Client: My target is a bacterial glycine cleavage system H protein: MDPAQLKYSASHEWVAVEGETATLGISAFAVKQLTDLVYIELPAVGTQIKTGEPFGEVESVKAVSDLYAPVDGEVLEVNESLQDNLGVLSDDSFGEGWMLKIKLQDPSQVDSLMGQEAYKQHCATG

The starting design is this antibody Fv: VH: QVQLVQSGAEVKKPGASVKVSCKASGYSFDDVSMNWMRQAPGQGLEWMGWIKDGGGYLTYADKFQGRVTFTLDTSISTAYMELSRLRSDDTAVYYCARLRPYNLDRALHYWGQGTLVTVSS VL: DVVMTQSPLSLPVTLGQPASISCRSSQSLAQGPLSTRLHWYLQKPGQSPQLLIYLISNRSSGVPDRFSGSGSGTDFTLKISRVEAEDVGVYYCMQYRLGRYTFGQGTKLEIK

Predicted complex (target, then binder):
Amino acid sequence: MDPAQLKYSASHEWVAVEGETATLGISAFAVKQLTDLVYIELPAVGTQIKTGEPFGEVESVKAVSDLYAPVDGEVLEVNESLQDNLGVLSDDSFGEGWMLKIKLQDPSQVDSLMGQEAYKQHCATG
Amino acid sequence: QVQLVQSGAEVKKPGASVKVSCKASGYSFDDVSMNWMRQAPGQGLEWMGWIKDGGGYLTYADKFQGRVTFTLDTSISTAYMELSRLRSDDTAVYYCARLRPYNLDRALHYWGQGTLVTVSS
Amino acid sequence: DVVMTQSPLSLPVTLGQPASISCRSSQSLAQGPLSTRLHWYLQKPGQSPQLLIYLISNRSSGVPDRFSGSGSGTDFTLKISRVEAEDVGVYYCMQYRLGRYTFGQGTKLEIK
Repeated sequence: MDPAQLKYSASHEWVAVEGETATLGISAFAVKQLTDLVYIELPAVGTQIKTGEPFGEVESVKAVSDLYAPVDGEVLEVNESLQDNLGVLSDDSFGEGWMLKIKLQDPSQVDSLMGQEAYKQHCATG
Repeated sequence: QVQLVQSGAEVKKPGASVKVSCKASGYSFDDVSMNWMRQAPGQGLEWMGWIKDGGGYLTYADKFQGRVTFTLDTSISTAYMELSRLRSDDTAVYYCARLRPYNLDRALHYWGQGTLVTVSS
Repeated sequence: DVVMTQSPLSLPVTLGQPASISCRSSQSLAQGPLSTRLHWYLQKPGQSPQLLIYLISNRSSGVPDRFSGSGSGTDFTLKISRVEAEDVGVYYCMQYRLGRYTFGQGTKLEIK
């Protein structure tokens, strides 16, 4: 996926919109900040996720971080291969590192997320 | 050393709202969440949800969704829990609690003293 | 939704005798190597709850070594090797998963 076409949350989740569905993941910047990932937990298909609430978690040797929902939706698909190959989160953060595919509850929620340039500025200020 | 000091007991009528405060001292809000629980007389502990610094990250337990609102005022290190449309079965002691900084356990290491809210006609 | 079920709900114990409290989850709590988040709290009469055991088996600061926790998967146990008078209160297990906490119903420990 092209990072310039994605939307981003302040907590570093990215959103790729396709009609009334979206793909979610975390940015390369977030993965770099976490360092050595050892575990990921993602919700089951059919789970309702809500903006600002955790939908999953990642664990590194240093910390556990919640994954926050950037928009409301229902989980359609989960990338079940991630637990067996966490390296793709750093190697292909915006492609094979995808986490969820969701049905958007309200597609207009995406309009309040950051574009790539605003997100780069967000990362630069910390 | 972290201390959590809650606002005093309140008596409310059914249909009213209550706002309980929880003031933290000894550490910054920036890296931790504030959890809210309640305990009705003679009953067990019930988790209501949590809010994290920045105000954009929170979870409400399903039972309270639509009636409870959590807020933070980081300028005075104070968290608030507001419960609306009170019923008599909302009579309980309300607790705030939080994690230790920089830990992996998600355990509630620090608890406020509790705030009794009584809802009666 | 993870449901936590404690047994017994009432536990009368003779001073100096052992006590055991069971906590069972409706789903496995087994997670990554750092993150099986099952905790125990004690609420003494008239007090706020206090953390007793975290991550199944780690005693919180100041907790005597007569308290121990064990378990895996869905079954967890809190043990007191020799009950003392200050152990009276209600014991709760608690889990965390995916942003949500659930308490067990509580076990009231009393001296008989």

How does it sit on the target?

Consultant: It covers a largely acidic face made of strands and their neighbouring loops. Every structure and outcome here is a computed prediction, not a laboratory measurement. Binder residues are marked VH or VL, and numbering runs sequentially along each chain.

Arginines meet the target's acids in salt bridges: VH Arg106 with Asp66, VL Arg37 with Glu57, VL Arg97 with Glu41, and VL Arg100 with Glu53. In CDR-H2, VH Trp50 lies against target Pro54 and Tyr68, VH Tyr57 reaches target Ser11, and VH Leu58 makes a backbone hydrogen bond with target Gly52. VH Leu104 covers target Ala63 and Val64, while CDR-L1 meets target Tyr39 and Glu59. This design is our first reference, and any mutant that ranks better takes its place.

Client: What happens with VH Tyr57Pro?

Consultant: This CDR-H2 tyrosine hydrogen-bonds to the side chain and backbone of target Ser11, and rests against Ser11, Gly52 and Tyr68. The mutant ranks far worse, so the reference stays. No reliable binding arrangement emerges. Proline has neither the aromatic ring nor the hydroxyl, and its constrained backbone may also distort the loop.

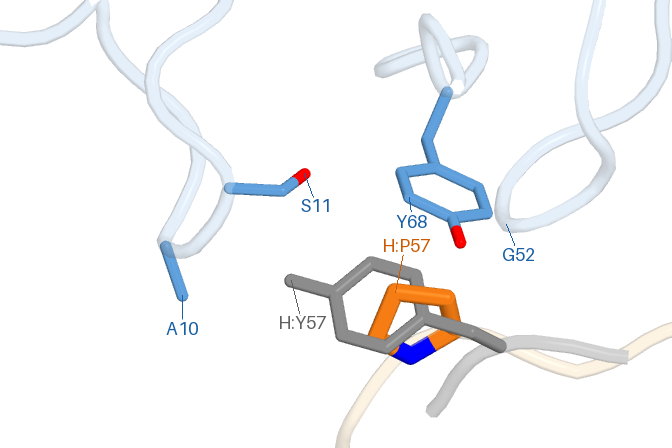
VH Tyr57Pro beside target Ser11, Gly52 and Tyr68, with the old side chain in gray, the new one in orange and target residues in blue. In every panel, a dashed line is a polar contact in that particular model; the text follows the consensus of the predictions, so the two can differ.

Client: And VL Leu98Ile?

Consultant: The leucine, in CDR-L3, touches target Glu41 and Gly56. Predicted binding is stronger with the swap, and this mutant becomes the reference. Isoleucine keeps those contacts and adds target Pro54 and Phe55, although VH Thr59 loses touch with target Glu53. Branching closer to the backbone probably fits this stretch of the surface more snugly.

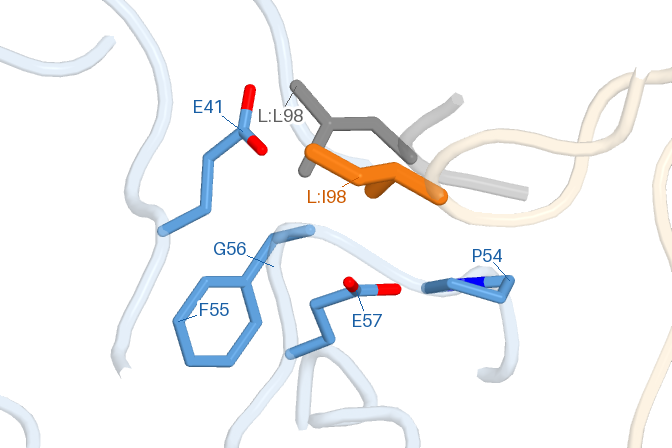
VL Leu98Ile with target Glu41, Pro54, Phe55 and Gly56.

Client: What about VL Pro33Ile?

Consultant: That proline is in CDR-L1, leaning on target Val38. This mutant ranks far worse and is dropped. The Fv can no longer be placed with confidence. Isoleucine is hydrophobic enough to suit a valine neighbour, so the likelier trouble is its extra bulk or the loss of a loop shape that proline holds.

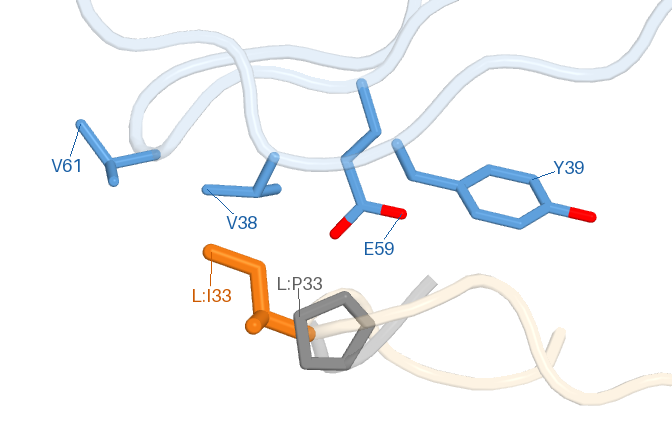
VL Pro33Ile laid onto the earlier design's pose, near target Val38, Tyr39, Glu59 and Val61.

Client: How does VL Arg97Thr fare?

Consultant: The arginine reaches from CDR-L3 to form a salt bridge with target Glu41. With threonine, predicted binding is far weaker, and the swap is not kept. The position of the Fv becomes uncertain. A short, neutral side chain cannot replace that charge pair, which may anchor the loop.

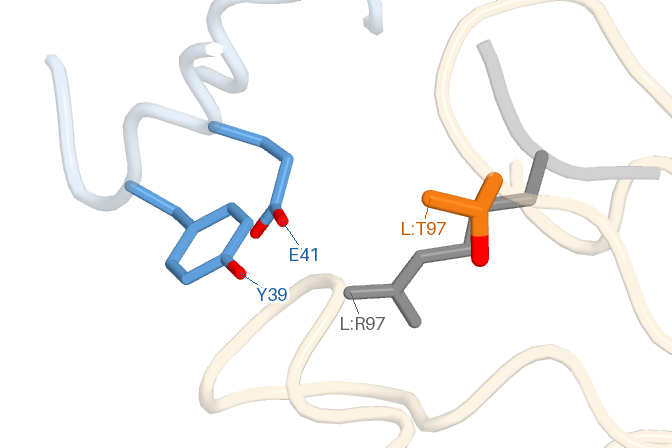
VL Arg97Thr next to target Tyr39 and Glu41.

Client: What does VH Tyr57Pro do now that VL Ile98 is in place?

Consultant: In this reference the tyrosine still hydrogen-bonds to target Ser11 and lies against Ser11, Gly52 and Tyr68. Again the mutant ranks far worse, and the tyrosine stays. There is no dependable pose, which suggests that the added packing in CDR-L3 cannot make up for what CDR-H2 loses.

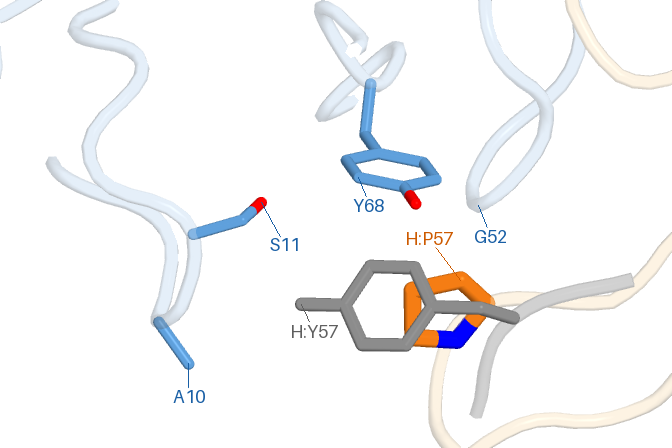
VH Tyr57Pro with target Ala10, Ser11, Gly52 and Tyr68.

Client: And VL Arg97Glu?

Consultant: This replaces the arginine paired with target Glu41. The result ranks far worse than the reference and is set aside. The prediction settles on no clear complex. Glutamate would put a negative charge beside Glu41, but neutral threonine also fares badly, so the lost salt bridge is the likely common cause, with repulsion perhaps adding to it.

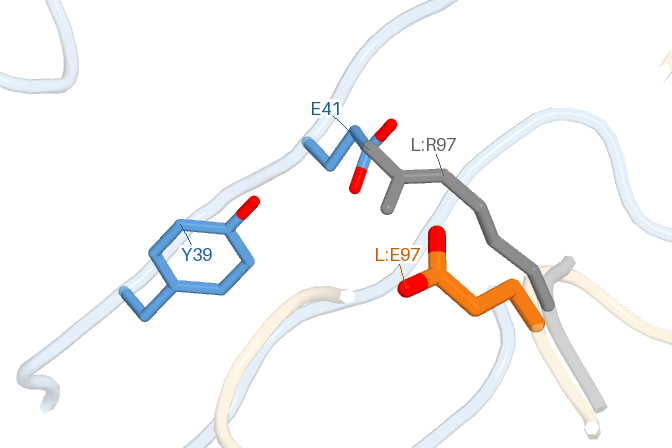
VL Arg97Glu overlaid on the earlier design's pose, beside target Tyr39 and Glu41.

Client: What comes of VH Lys52Tyr?

Consultant: This CDR-H2 lysine only grazes target Tyr68. Predicted binding is far weaker for the mutant, so the lysine remains. No trustworthy placement is found, and losing so faint a contact does not explain that. A bulky ring may crowd the loop or its neighbours.

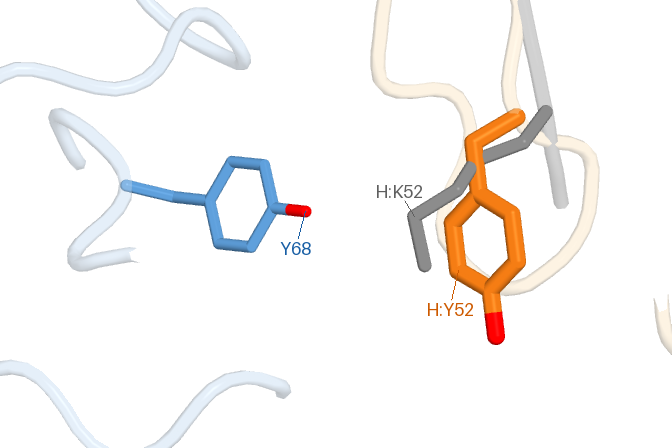
VH Lys52Tyr laid onto the earlier design's pose, near target Tyr68.

Client: How about VH Tyr102Glu?

Consultant: The tyrosine belongs to CDR-H3 and has no consistent contact with the target. The mutant ranks better and becomes the reference, carrying VH Glu102 along with VL Ile98. The glutamate makes no lasting contact either, so the contacts do not account for the gain. An indirect effect on the loop's shape is possible.

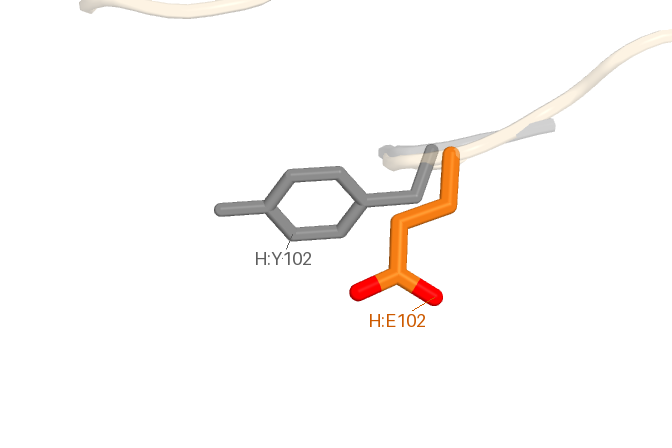
VH Tyr102Glu, with no target residue close enough to be drawn.

Client: And VH Tyr57Pro on this reference?

Consultant: The tyrosine has the same hydrogen bond to target Ser11 and the same packing against Ser11, Gly52 and Tyr68. The swap ranks far worse and is discarded. This time there is a pose to inspect: proline touches only target Tyr68, and neighbouring VH Leu58 loses its backbone hydrogen bond with target Gly52. That supports the idea that proline both removes useful surface and disturbs the adjoining backbone.

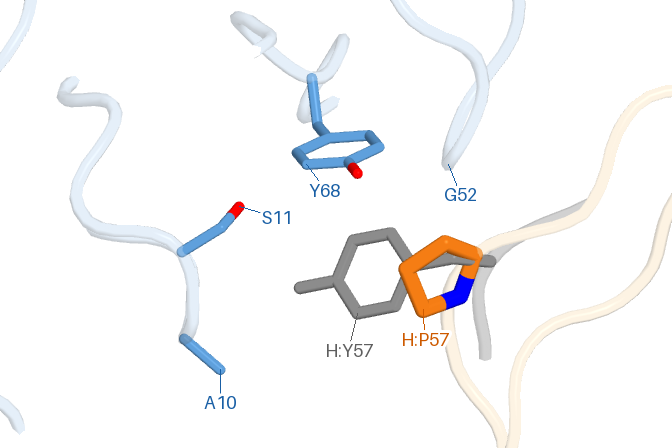
VH Tyr57Pro among target Ala10, Ser11, Gly52 and Tyr68.

Client: What does VH Ser33Arg do?

Consultant: The serine sits in CDR-H1 without steadily touching the target. Predicted binding is stronger, and VH Arg33 joins the earlier kept swaps in a new reference. The arginine forms a salt bridge with target Asp66, and VL Arg37 picks up contact with target Val64. A long, positive side chain probably helps by reaching an acid that serine is too short to engage.

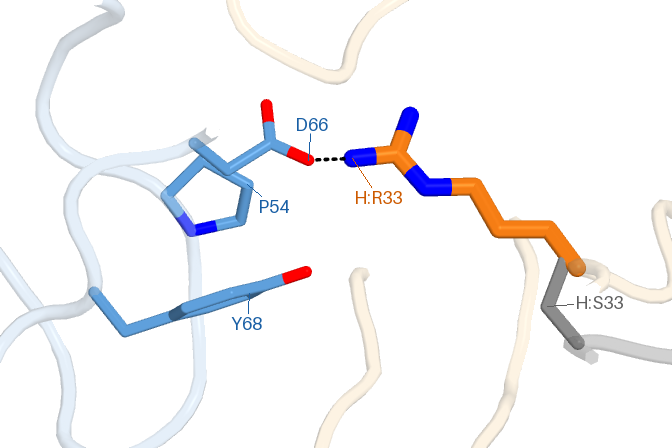
VH Ser33Arg with target Pro54, Asp66 and Tyr68.

Client: What about VL Gly32Arg?

Consultant: This CDR-L1 glycine lightly brushes target Tyr39 and Glu59. The mutant ranks about the same, so the reference keeps its glycine. The arginine lies against target Tyr39 and Glu57 and forms salt bridges with Glu41, Glu57 and Glu59, while VL Arg37 loses its contact with target Val64. The new contacts alone would suggest a gain. Perhaps these acids are already well served by nearby binder residues, or the cost of fitting in another arginine cancels the benefit.

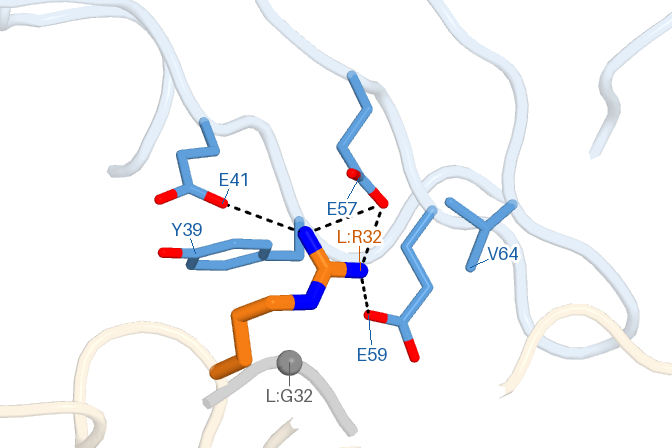
VL Gly32Arg near target Tyr39, Glu41, Glu57, Glu59 and Val64.

Client: How does VH Tyr57Glu compare?

Consultant: In the current reference, the ring rests against target Ser11, Gly52 and Tyr68. Predicted binding is weaker, and the swap is left behind. Glutamate retains only the Tyr68 contact, though VH Arg33 gains a hydrogen bond to that same target residue. Since both glutamate and proline lose ground, the ring's broad packing probably matters. The milder drop here fits glutamate being easier on the backbone.

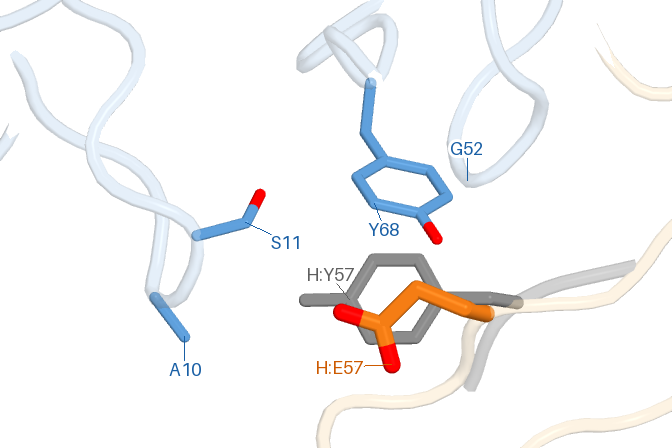
VH Tyr57Glu beside target Ser11, Gly52 and Tyr68.

Client: And VL Ala30Leu?

Consultant: The alanine, in CDR-L1, makes only glancing contact with target Tyr39 and Glu41. Predicted binding is essentially unchanged, and the reference stands. Leucine finds no regular partner on the target, although VL Tyr96 gains a hydrogen bond and packing with target Glu57. The position seems peripheral enough to tolerate a larger side chain without profiting from it.

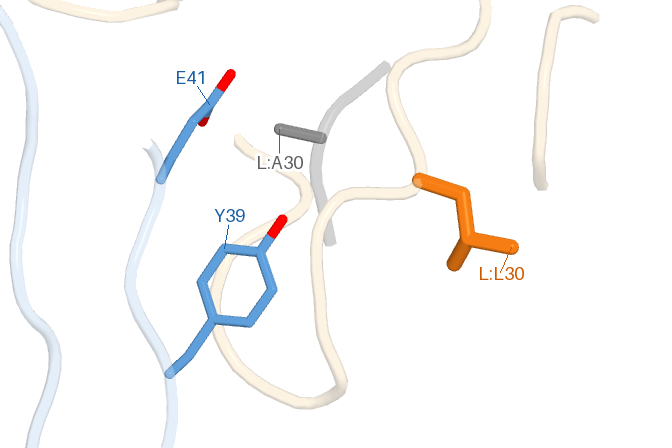
VL Ala30Leu with target Tyr39 and Glu41.

Client: What happens with VL Ile98Glu?

Consultant: The isoleucine nestles against target Glu41, Pro54, Phe55 and Gly56. This mutant ranks far worse, so isoleucine is retained. The complex has no convincing arrangement. Glutamate likely gives up the close hydrophobic fit while bringing a negative charge near target Glu41 and Glu57.

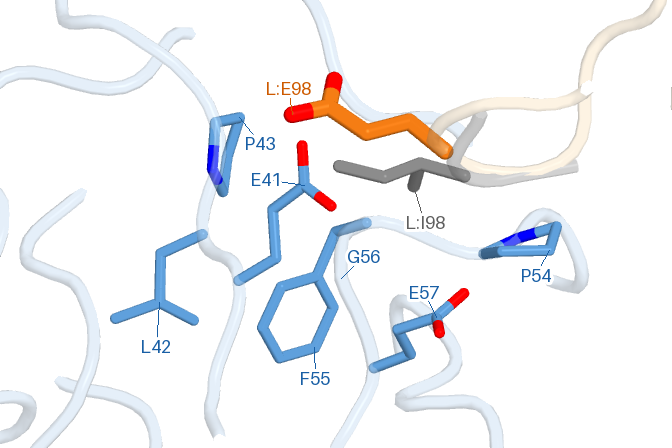
VL Ile98Glu overlaid on the earlier design's pose, with target Glu41, Pro54, Phe55, Gly56 and Glu57.

Client: Which design is best overall?

Consultant: The one with VH Ser33Arg, VH Tyr102Glu and VL Leu98Ile: VH: QVQLVQSGAEVKKPGASVKVSCKASGYSFDDVRMNWMRQAPGQGLEWMGWIKDGGGYLTYADKFQGRVTFTLDTSISTAYMELSRLRSDDTAVYYCARLRPENLDRALHYWGQGTLVTVSS VL: DVVMTQSPLSLPVTLGQPASISCRSSQSLAQGPLSTRLHWYLQKPGQSPQLLIYLISNRSSGVPDRFSGSGSGTDFTLKISRVEAEDVGVYYCMQYRIGRYTFGQGTKLEIK

It ranks far better than the start, and its interface is confidently predicted. VH Arg33 and VH Arg106 share target Asp66, VH Thr59 again touches target Glu53, and the framework residue VH Gln65 hydrogen-bonds to target Lys50.

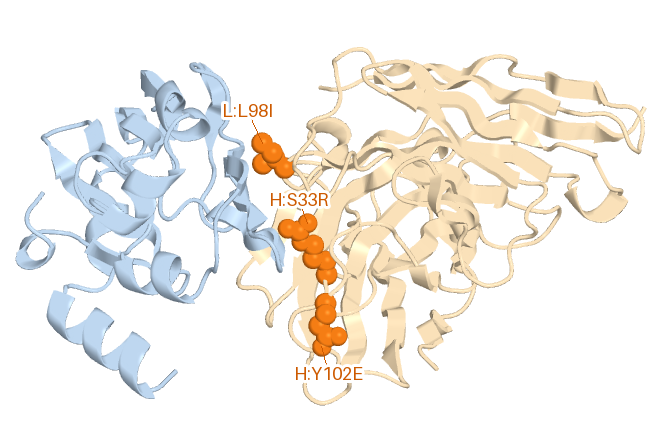
The whole final complex, with the target in pale blue, the binder in pale orange and the side chains that differ from the start as orange spheres.

Client: So what does this target want from a binder?

Consultant: The predictions favor arginines placed to reach its acids. The clearest cases are VL Arg97 at target Glu41 and VH Arg33 at target Asp66. VH Arg106, VL Arg37 and VL Arg100 also form salt bridges, though no swap tests them.

Alongside those charges, they favor well-fitted packing: an aromatic ring at VH position 57 against target Ser11, Gly52 and Tyr68, a branched hydrophobic side chain at VL position 98, preferably isoleucine, and proline at VL position 33 beside target Val38. They also prefer lysine to tyrosine at VH position 52 and glutamate to tyrosine at VH position 102, for reasons the contacts leave open.

They disfavor proline at VH position 57, losing the arginine at VL position 97, and glutamate at either of those sites or at VL position 98. Extra charge at VL position 32 or extra bulk at VL position 30 brings no predicted gain, even when new contacts appear.